Tuning a nanobody against a Vibrio acetyltransferase

A methionine on one of the target's helices lies beneath the nanobody's CDR3 loop, beside a strand with which that loop pairs. The target is ribosomal-protein-S5p-alanine acetyltransferase from Vibrio. Every structure and effect on binding described here is a computed prediction, not a measurement.

Target sequence: MGAKRDAGFFQVDTWASKLLKLEELHRLGLAYYCLIFDADTKEMKGTVSFSNLVRFPFHSCNLGYSLAEDAQGQGYMRRALSMAIPYMFEYQNMHRIAASYMPHNKRSEAVLENMGFEREGFAKDYLLINGKWEDHILTSLHNPNWKQA

Starting nanobody: QVQLVESGGGVVQTGDSLMLSCTVSGHIFSDYWMGWFRQTPRKQREFVAAIKASSGSTIYGNSVKGRFTVSRDNAKNMVYLRMNSLKPEDTAVYFCAVMLILRTPDVILVRLLYWGQGTQVTVSS

Computed backbone of the complex, before any changes:
């Protein structure tokens, strides 16, 4: 799952389908789904998700996120991730969070670099996006305080 | 383990009032929030209102502040949304949810913990 999602995420039918799928994954502890709101206007600006949670022996998950068109370039994602990532490390004791982005996606690159993600690789034809298999840059962030349970 | 069932939706006229109820089965920790989201036919999902289980503190979306009231009955494990002065723009599927809220002065991050299937509210002009 890439770091950016298309605008269709915010349409009525997409929300209903998303909630149905997430209900089962949430019940099994396999996904965490967060909504981003502006604190003054209370308008929904985007989402943050953690998926593909695998406990022992990986203790890892994948970060995905999206912003509404009118929320781009205003720091919402940086501020949201500053809360969400520590939550996953401290409360969910994840060791590793993975995120990927298409090479031309400079906004995702900047967000991930600013949060401390480090490039690990390049995945050819990684995700099917709009009918085309797209290359991705692979990054990760590691929990410096991971605790053996 | 926690299930939420919304009720009280329907078709009403502009200016009418309506009360939505959400029955919560299971235990809700005191630091969690209970509240409502909605999804309109033509708009993105909107935060409507939430109330903290312990303190009764509330948060309202700007489009509903002053018209809607969120409340709870902890003994019955229920959350309510009283909707006054309804407008066609309030037409939506309303979802009850239990959530954890983290915030900075600029941004609210809501982690959805549990949610219902939704109830339709239609406001005719």

Numbering is sequential along each chain, with no antibody scheme. At the start, binder residues 106, 108, 110 and 112 form backbone hydrogen bonds with target A39, F37, L35 and Y33, respectively. Other CDR3 side chains cover that methionine, M83, and its neighbors, while the framework meets target W15 and L19. Each round makes substitutions in the parent, the best design so far, and is judged against it.

Round 1 tries L109I, a large predicted loss. The leucine packs against target C34, M83 and A84; isoleucine keeps C34 and M83 but trades A84 for A80. Binder L100 also loses target Y87, and V107 loses target Y76. The side chains are equal in size, so branching nearer the backbone probably fits poorly between strand and helix. The leucine stays.

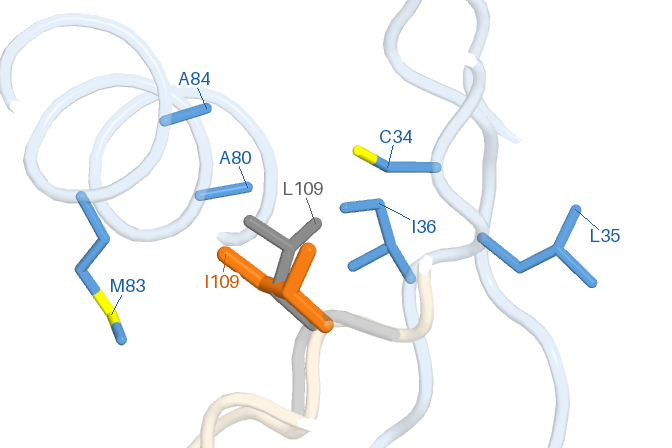
L109I, with the old side chain gray, the new one orange, and target residues including C34, A80, M83 and A84 blue. Here and below, any dashes link polar atoms that lie close in one sampled model; some don't hold up in repeat predictions, and the text doesn't count them.

In round 2, L112F scores level with the parent. Phenylalanine still touches target L35 and reaches L19, but gives up the packing and backbone hydrogen bond with target Y33. These changes may cancel, and the parent is unchanged.

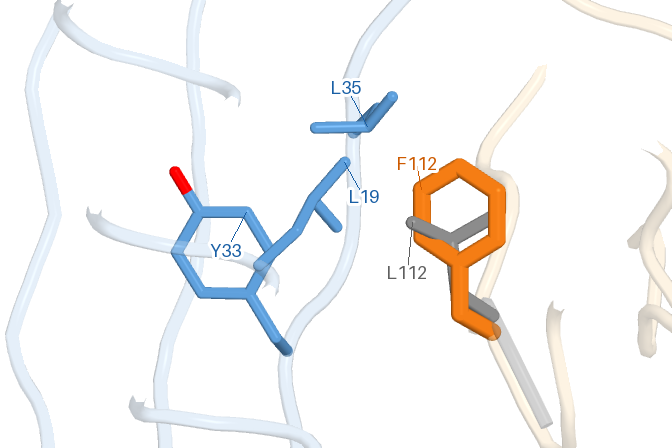
L112F with target L19, Y33 and L35.

Round 3 combines T104D and D106L, and the pair is superior by the score. Position 104 moves from target M83 to a salt bridge with target R79. Leucine at 106 keeps both the backbone bond to target A39 and the packing on R79. The acid may be better placed at 104, but this round cannot divide the credit. Both substitutions enter the parent.

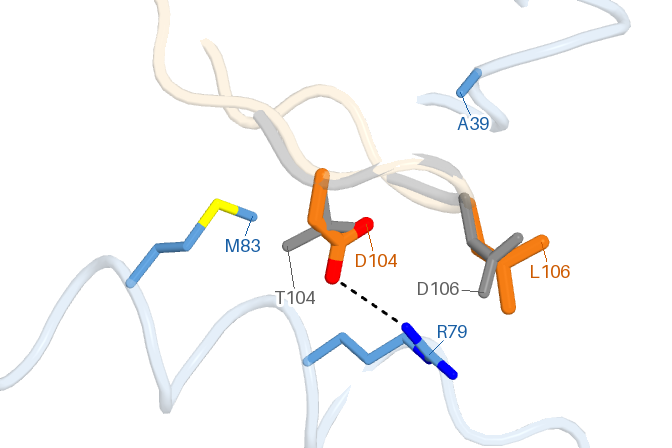
T104D and D106L with target A39, R79 and M83.

I108L, in round 4, is predicted to stabilize the complex. The backbone bond to target F37 and the contact with target K42 persist, while the side chain shifts from target A39 onto F37. Binder L106 also gains target G75. Moving the branch outward plausibly lets the side chain lie against the aromatic ring. L108 is carried forward.

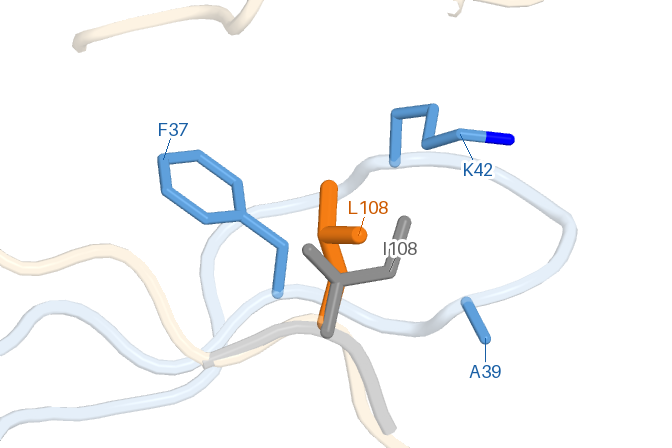
I108L with target F37, A39 and K42.

Round 5 tests R111I and yields a better predicted binder. Arginine packs on target Y32 and C34 and hydrogen-bonds to target Y87; isoleucine simply packs on C34 and Y87. Binder L112 regains its backbone bond to target Y33, and L113 takes over from it in bonding to target H26. A compact nonpolar side chain seems to suit this surface and let the strands pair further. This design becomes the parent.

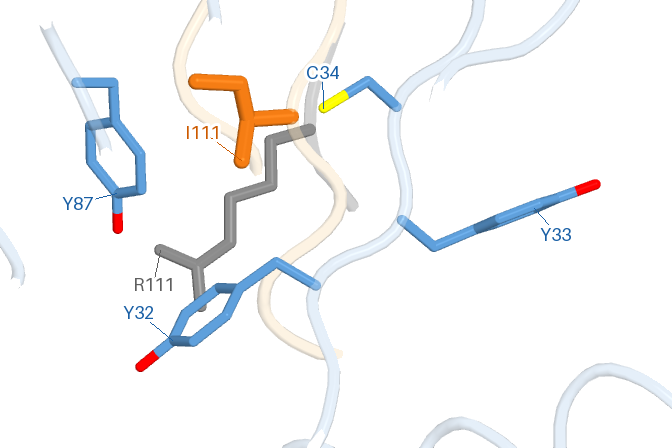
R111I with target Y32, Y33, C34 and Y87.

Round 6 brings L109N, which is far inferior by the score. Asparagine leaves target C34, M83 and A84, touches target I36 and A80, and hydrogen-bonds to the A80 backbone. That bond probably cannot repay the cost of putting an amide in a nonpolar niche. The substitution is dropped.

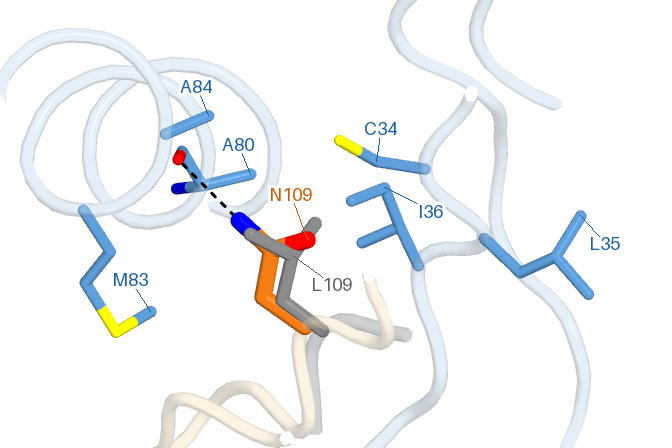
L109N with target C34, I36, A80, M83 and A84.

With L102F in round 7, predicted binding is essentially unchanged. Either side chain rests on target M83, so the ring finds no new partner. The parent keeps leucine.

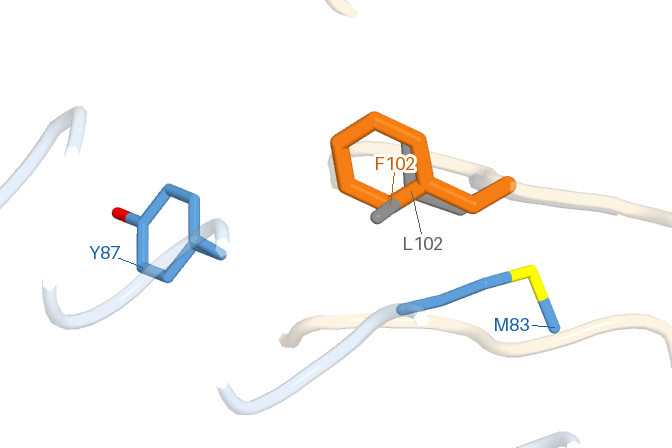
L102F with target M83 and Y87.

R103N, in round 8, makes no appreciable difference to the score. Arginine sits near the like charge of target K42, whereas asparagine only grazes target M83. The apparent repulsion seems to cost little, perhaps because both long side chains can move. The parent stands.

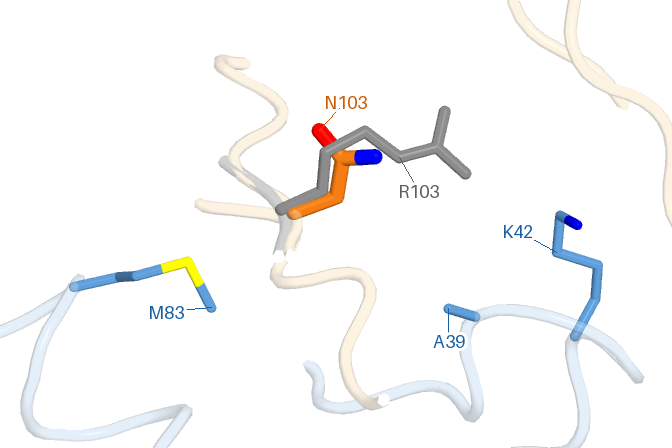
R103N with target A39, K42 and M83.

Round 9 pairs R103F with D104Q and ties with the parent by the score. Phenylalanine only brushes target M83. Glutamine exchanges the salt bridge to target R79 for a hydrogen bond to target S82 and packing on M83. The bridge therefore looks replaceable, at least in this combination. Neither substitution is kept.

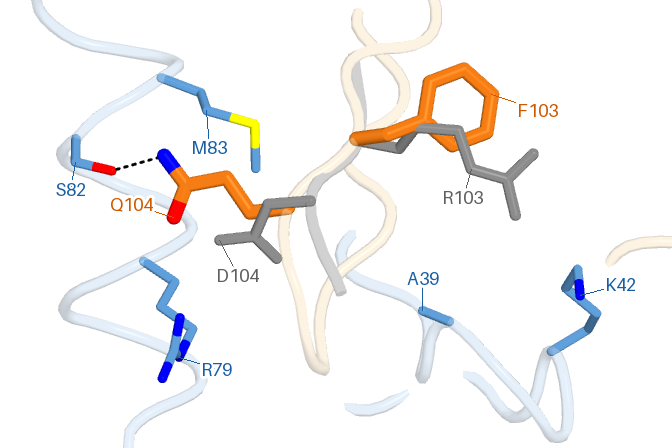
R103F and D104Q with target K42, R79, S82 and M83.

In round 10, L100T and L108F together bring neither a predicted gain nor a loss. Threonine all but loses the leucine's contact with target Y87. Phenylalanine at 108 preserves the backbone bond to target F37 and the packing on F37 and K42. There seems to be room for a ring, although opposing effects could be hidden in the pair. Both are set aside.

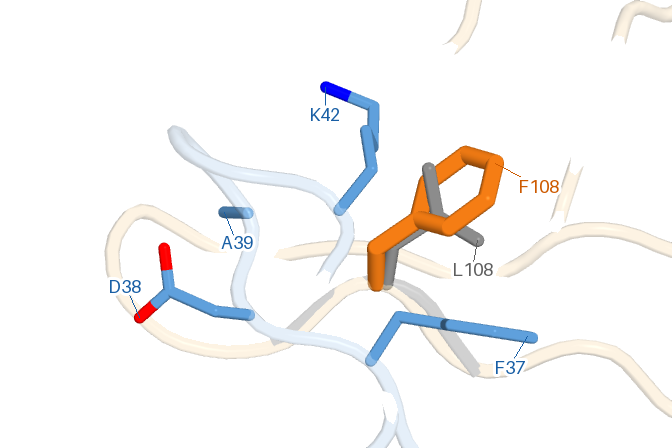
L108F with target F37, A39 and K42.

Round 11 makes L106A, and the score holds steady. Alanine loses target G75 and Y76 but still touches target R79 and keeps the backbone bond to target A39. The leucine's extra reach apparently adds little, though it remains in the parent.

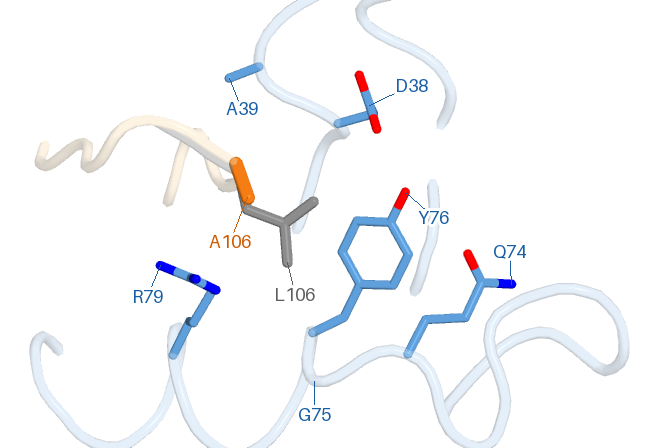
L106A with target A39, G75, Y76 and R79.

L106S with L113W, in round 12, is a comparable predicted binder. Serine retains the same contacts as alanine. Tryptophan keeps the backbone bond from 113 to target H26 and adds a hydrogen bond to target Y87, with no net benefit to the pair. The parent is retained.

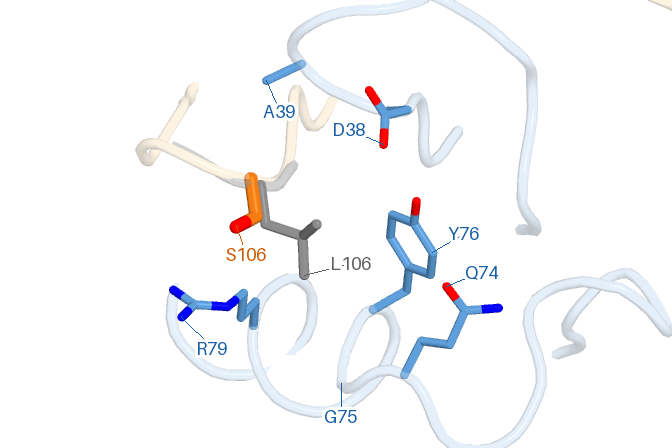
L106S with target A39, G75, Y76 and R79.

Round 13 joins L106D to I111P, leaving the predicted stability about where it was. Aspartate at 106 forms a salt bridge with target R79 as binder D104 loses its own. Proline packs on target C34 and Y87 just as isoleucine does. It lacks a backbone NH, but the strand pairing here runs through binder 110 and 112, which may explain the tolerance. Neither is adopted.

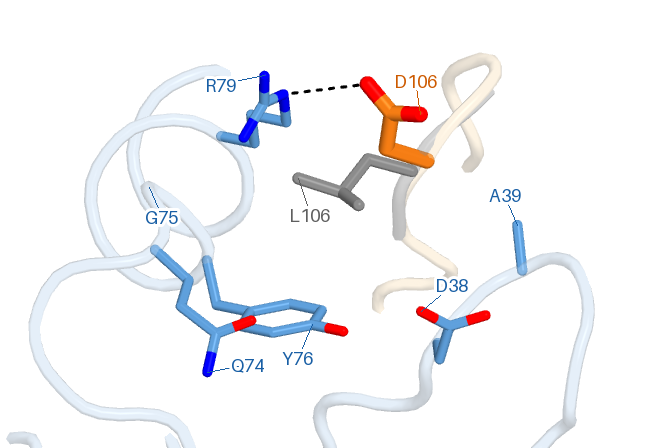
L106D with target A39, G75, Y76 and R79.

In round 14, V110I is neutral by the score. Both residues bond through the backbone to target L35 and pack on target F37, so the added carbon appears to have little to do. Valine stays.

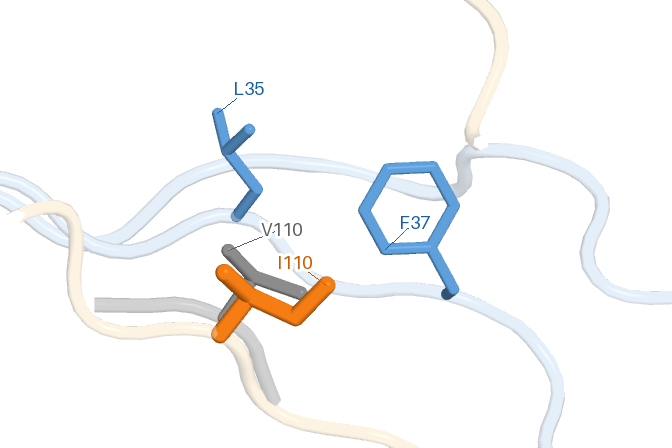
V110I with target L35 and F37.

Round 15 takes L106D alone, with no clear predicted effect. Aspartate gives up target G75 and Y76, keeps the bond to target A39, and adds a salt bridge to target R79. Since restoring this starting residue costs nothing evident, the predicted gain in round 3 may owe more to T104D, though the surrounding sequence has changed since then. The parent keeps L106.

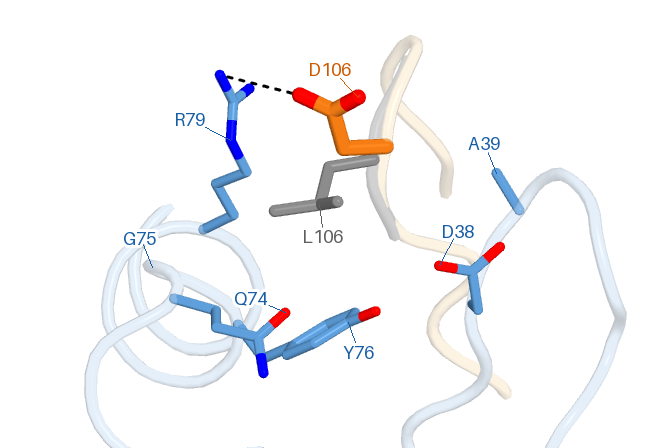
L106D with target A39, G75, Y76 and R79.

I111V, in round 16, matches the parent by the score. Valine covers target C34 and Y87 as isoleucine does, supporting the idea that a modest nonpolar side chain suffices. It is not carried forward.

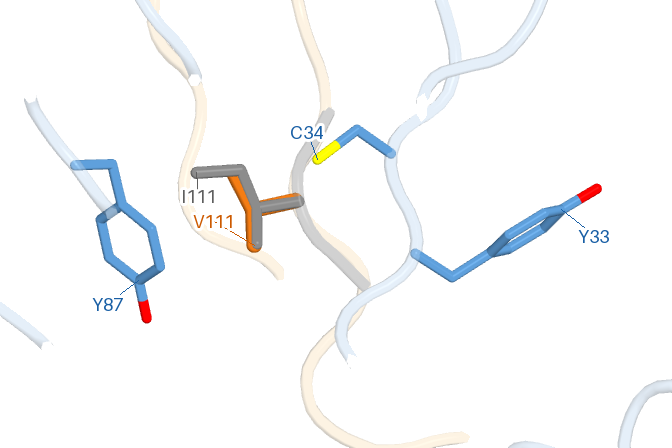
I111V with target Y33, C34 and Y87.

Round 17 tries R103L, and predicted binding hardly moves. Leucine removes the positive charge near target K42 and packs on target A39. Like asparagine and phenylalanine, it suggests that this position matters little. Arginine remains.

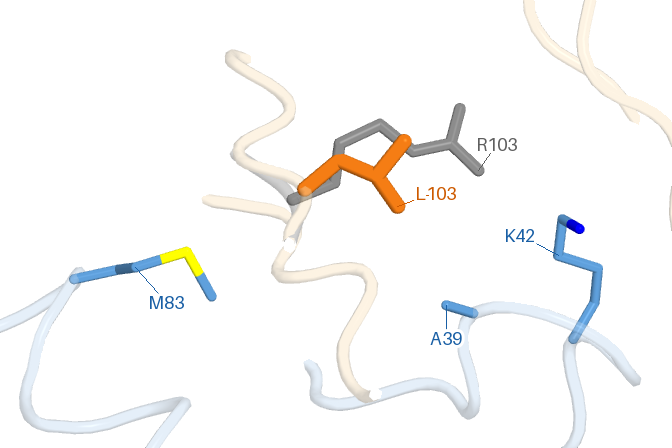
R103L with target A39, K42 and M83.

Round 18 combines D104W and L109N, which are predicted to destabilize the complex greatly. Tryptophan packs on target R79 and M83 in place of the salt bridge. Asparagine again bonds to the target A80 backbone and loses A84, although this time it touches C34 and M83. L109N alone causes a large predicted loss, so it is the likely cause, and the tryptophan's own effect is unknown. Both are discarded.

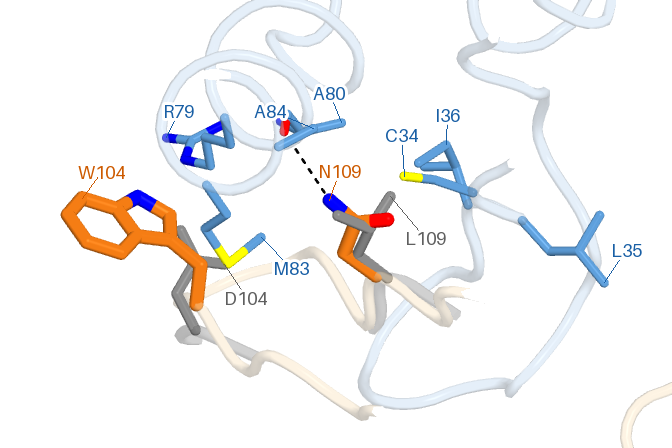
D104W and L109N with target C34, R79, A80, M83 and A84.

The best design is the parent from round 5, carrying T104D, D106L, I108L and R111I. It is a far better predicted binder than the start, and its interface is modelled with confidence.

Final nanobody: QVQLVESGGGVVQTGDSLMLSCTVSGHIFSDYWMGWFRQTPRKQREFVAAIKASSGSTIYGNSVKGRFTVSRDNAKNMVYLRMNSLKPEDTAVYFCAVMLILRDPLVLLVILLYWGQGTQVTVSS

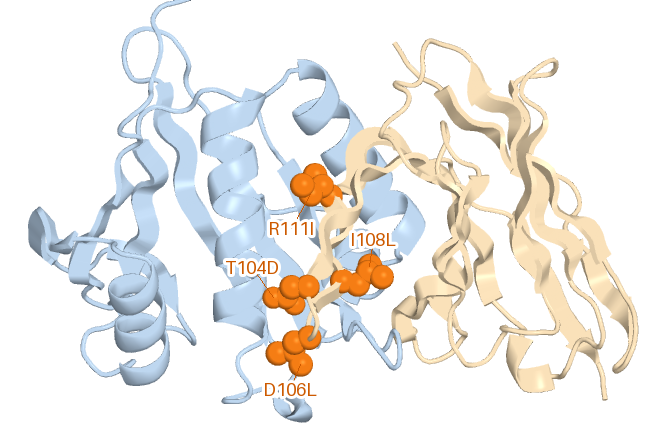
The final complex, with the target pale blue, the binder pale orange, and side chains that differ from the start as orange spheres.

Against this target, the predictions favor a CDR3 that pairs its backbone with the stretch from Y33 to A39 and offers well-shaped nonpolar side chains. Binder 109 is the most demanding position tested: it wants leucine against target C34, M83 and A84, and both isoleucine and asparagine, which lose A84, are to be avoided. At binder 108, leucine on target F37 is preferred to isoleucine, and phenylalanine appears tolerable. At binder 111, a compact nonpolar residue over target C34 and Y87 is preferred to arginine. Aspartate at binder 104, facing target R79, is a reasonable choice, though its salt bridge does not appear essential.

Binder 103 and 106 accept varied chemistry, and extra bulk at 102, 110 or 112 brings no predicted benefit. The framework contacts with target W15, L19 and F37 persist, but no substitution tests them. Overall, the predictions favor nonpolar fit along the paired strand over side-chain hydrogen bonds that come at its expense.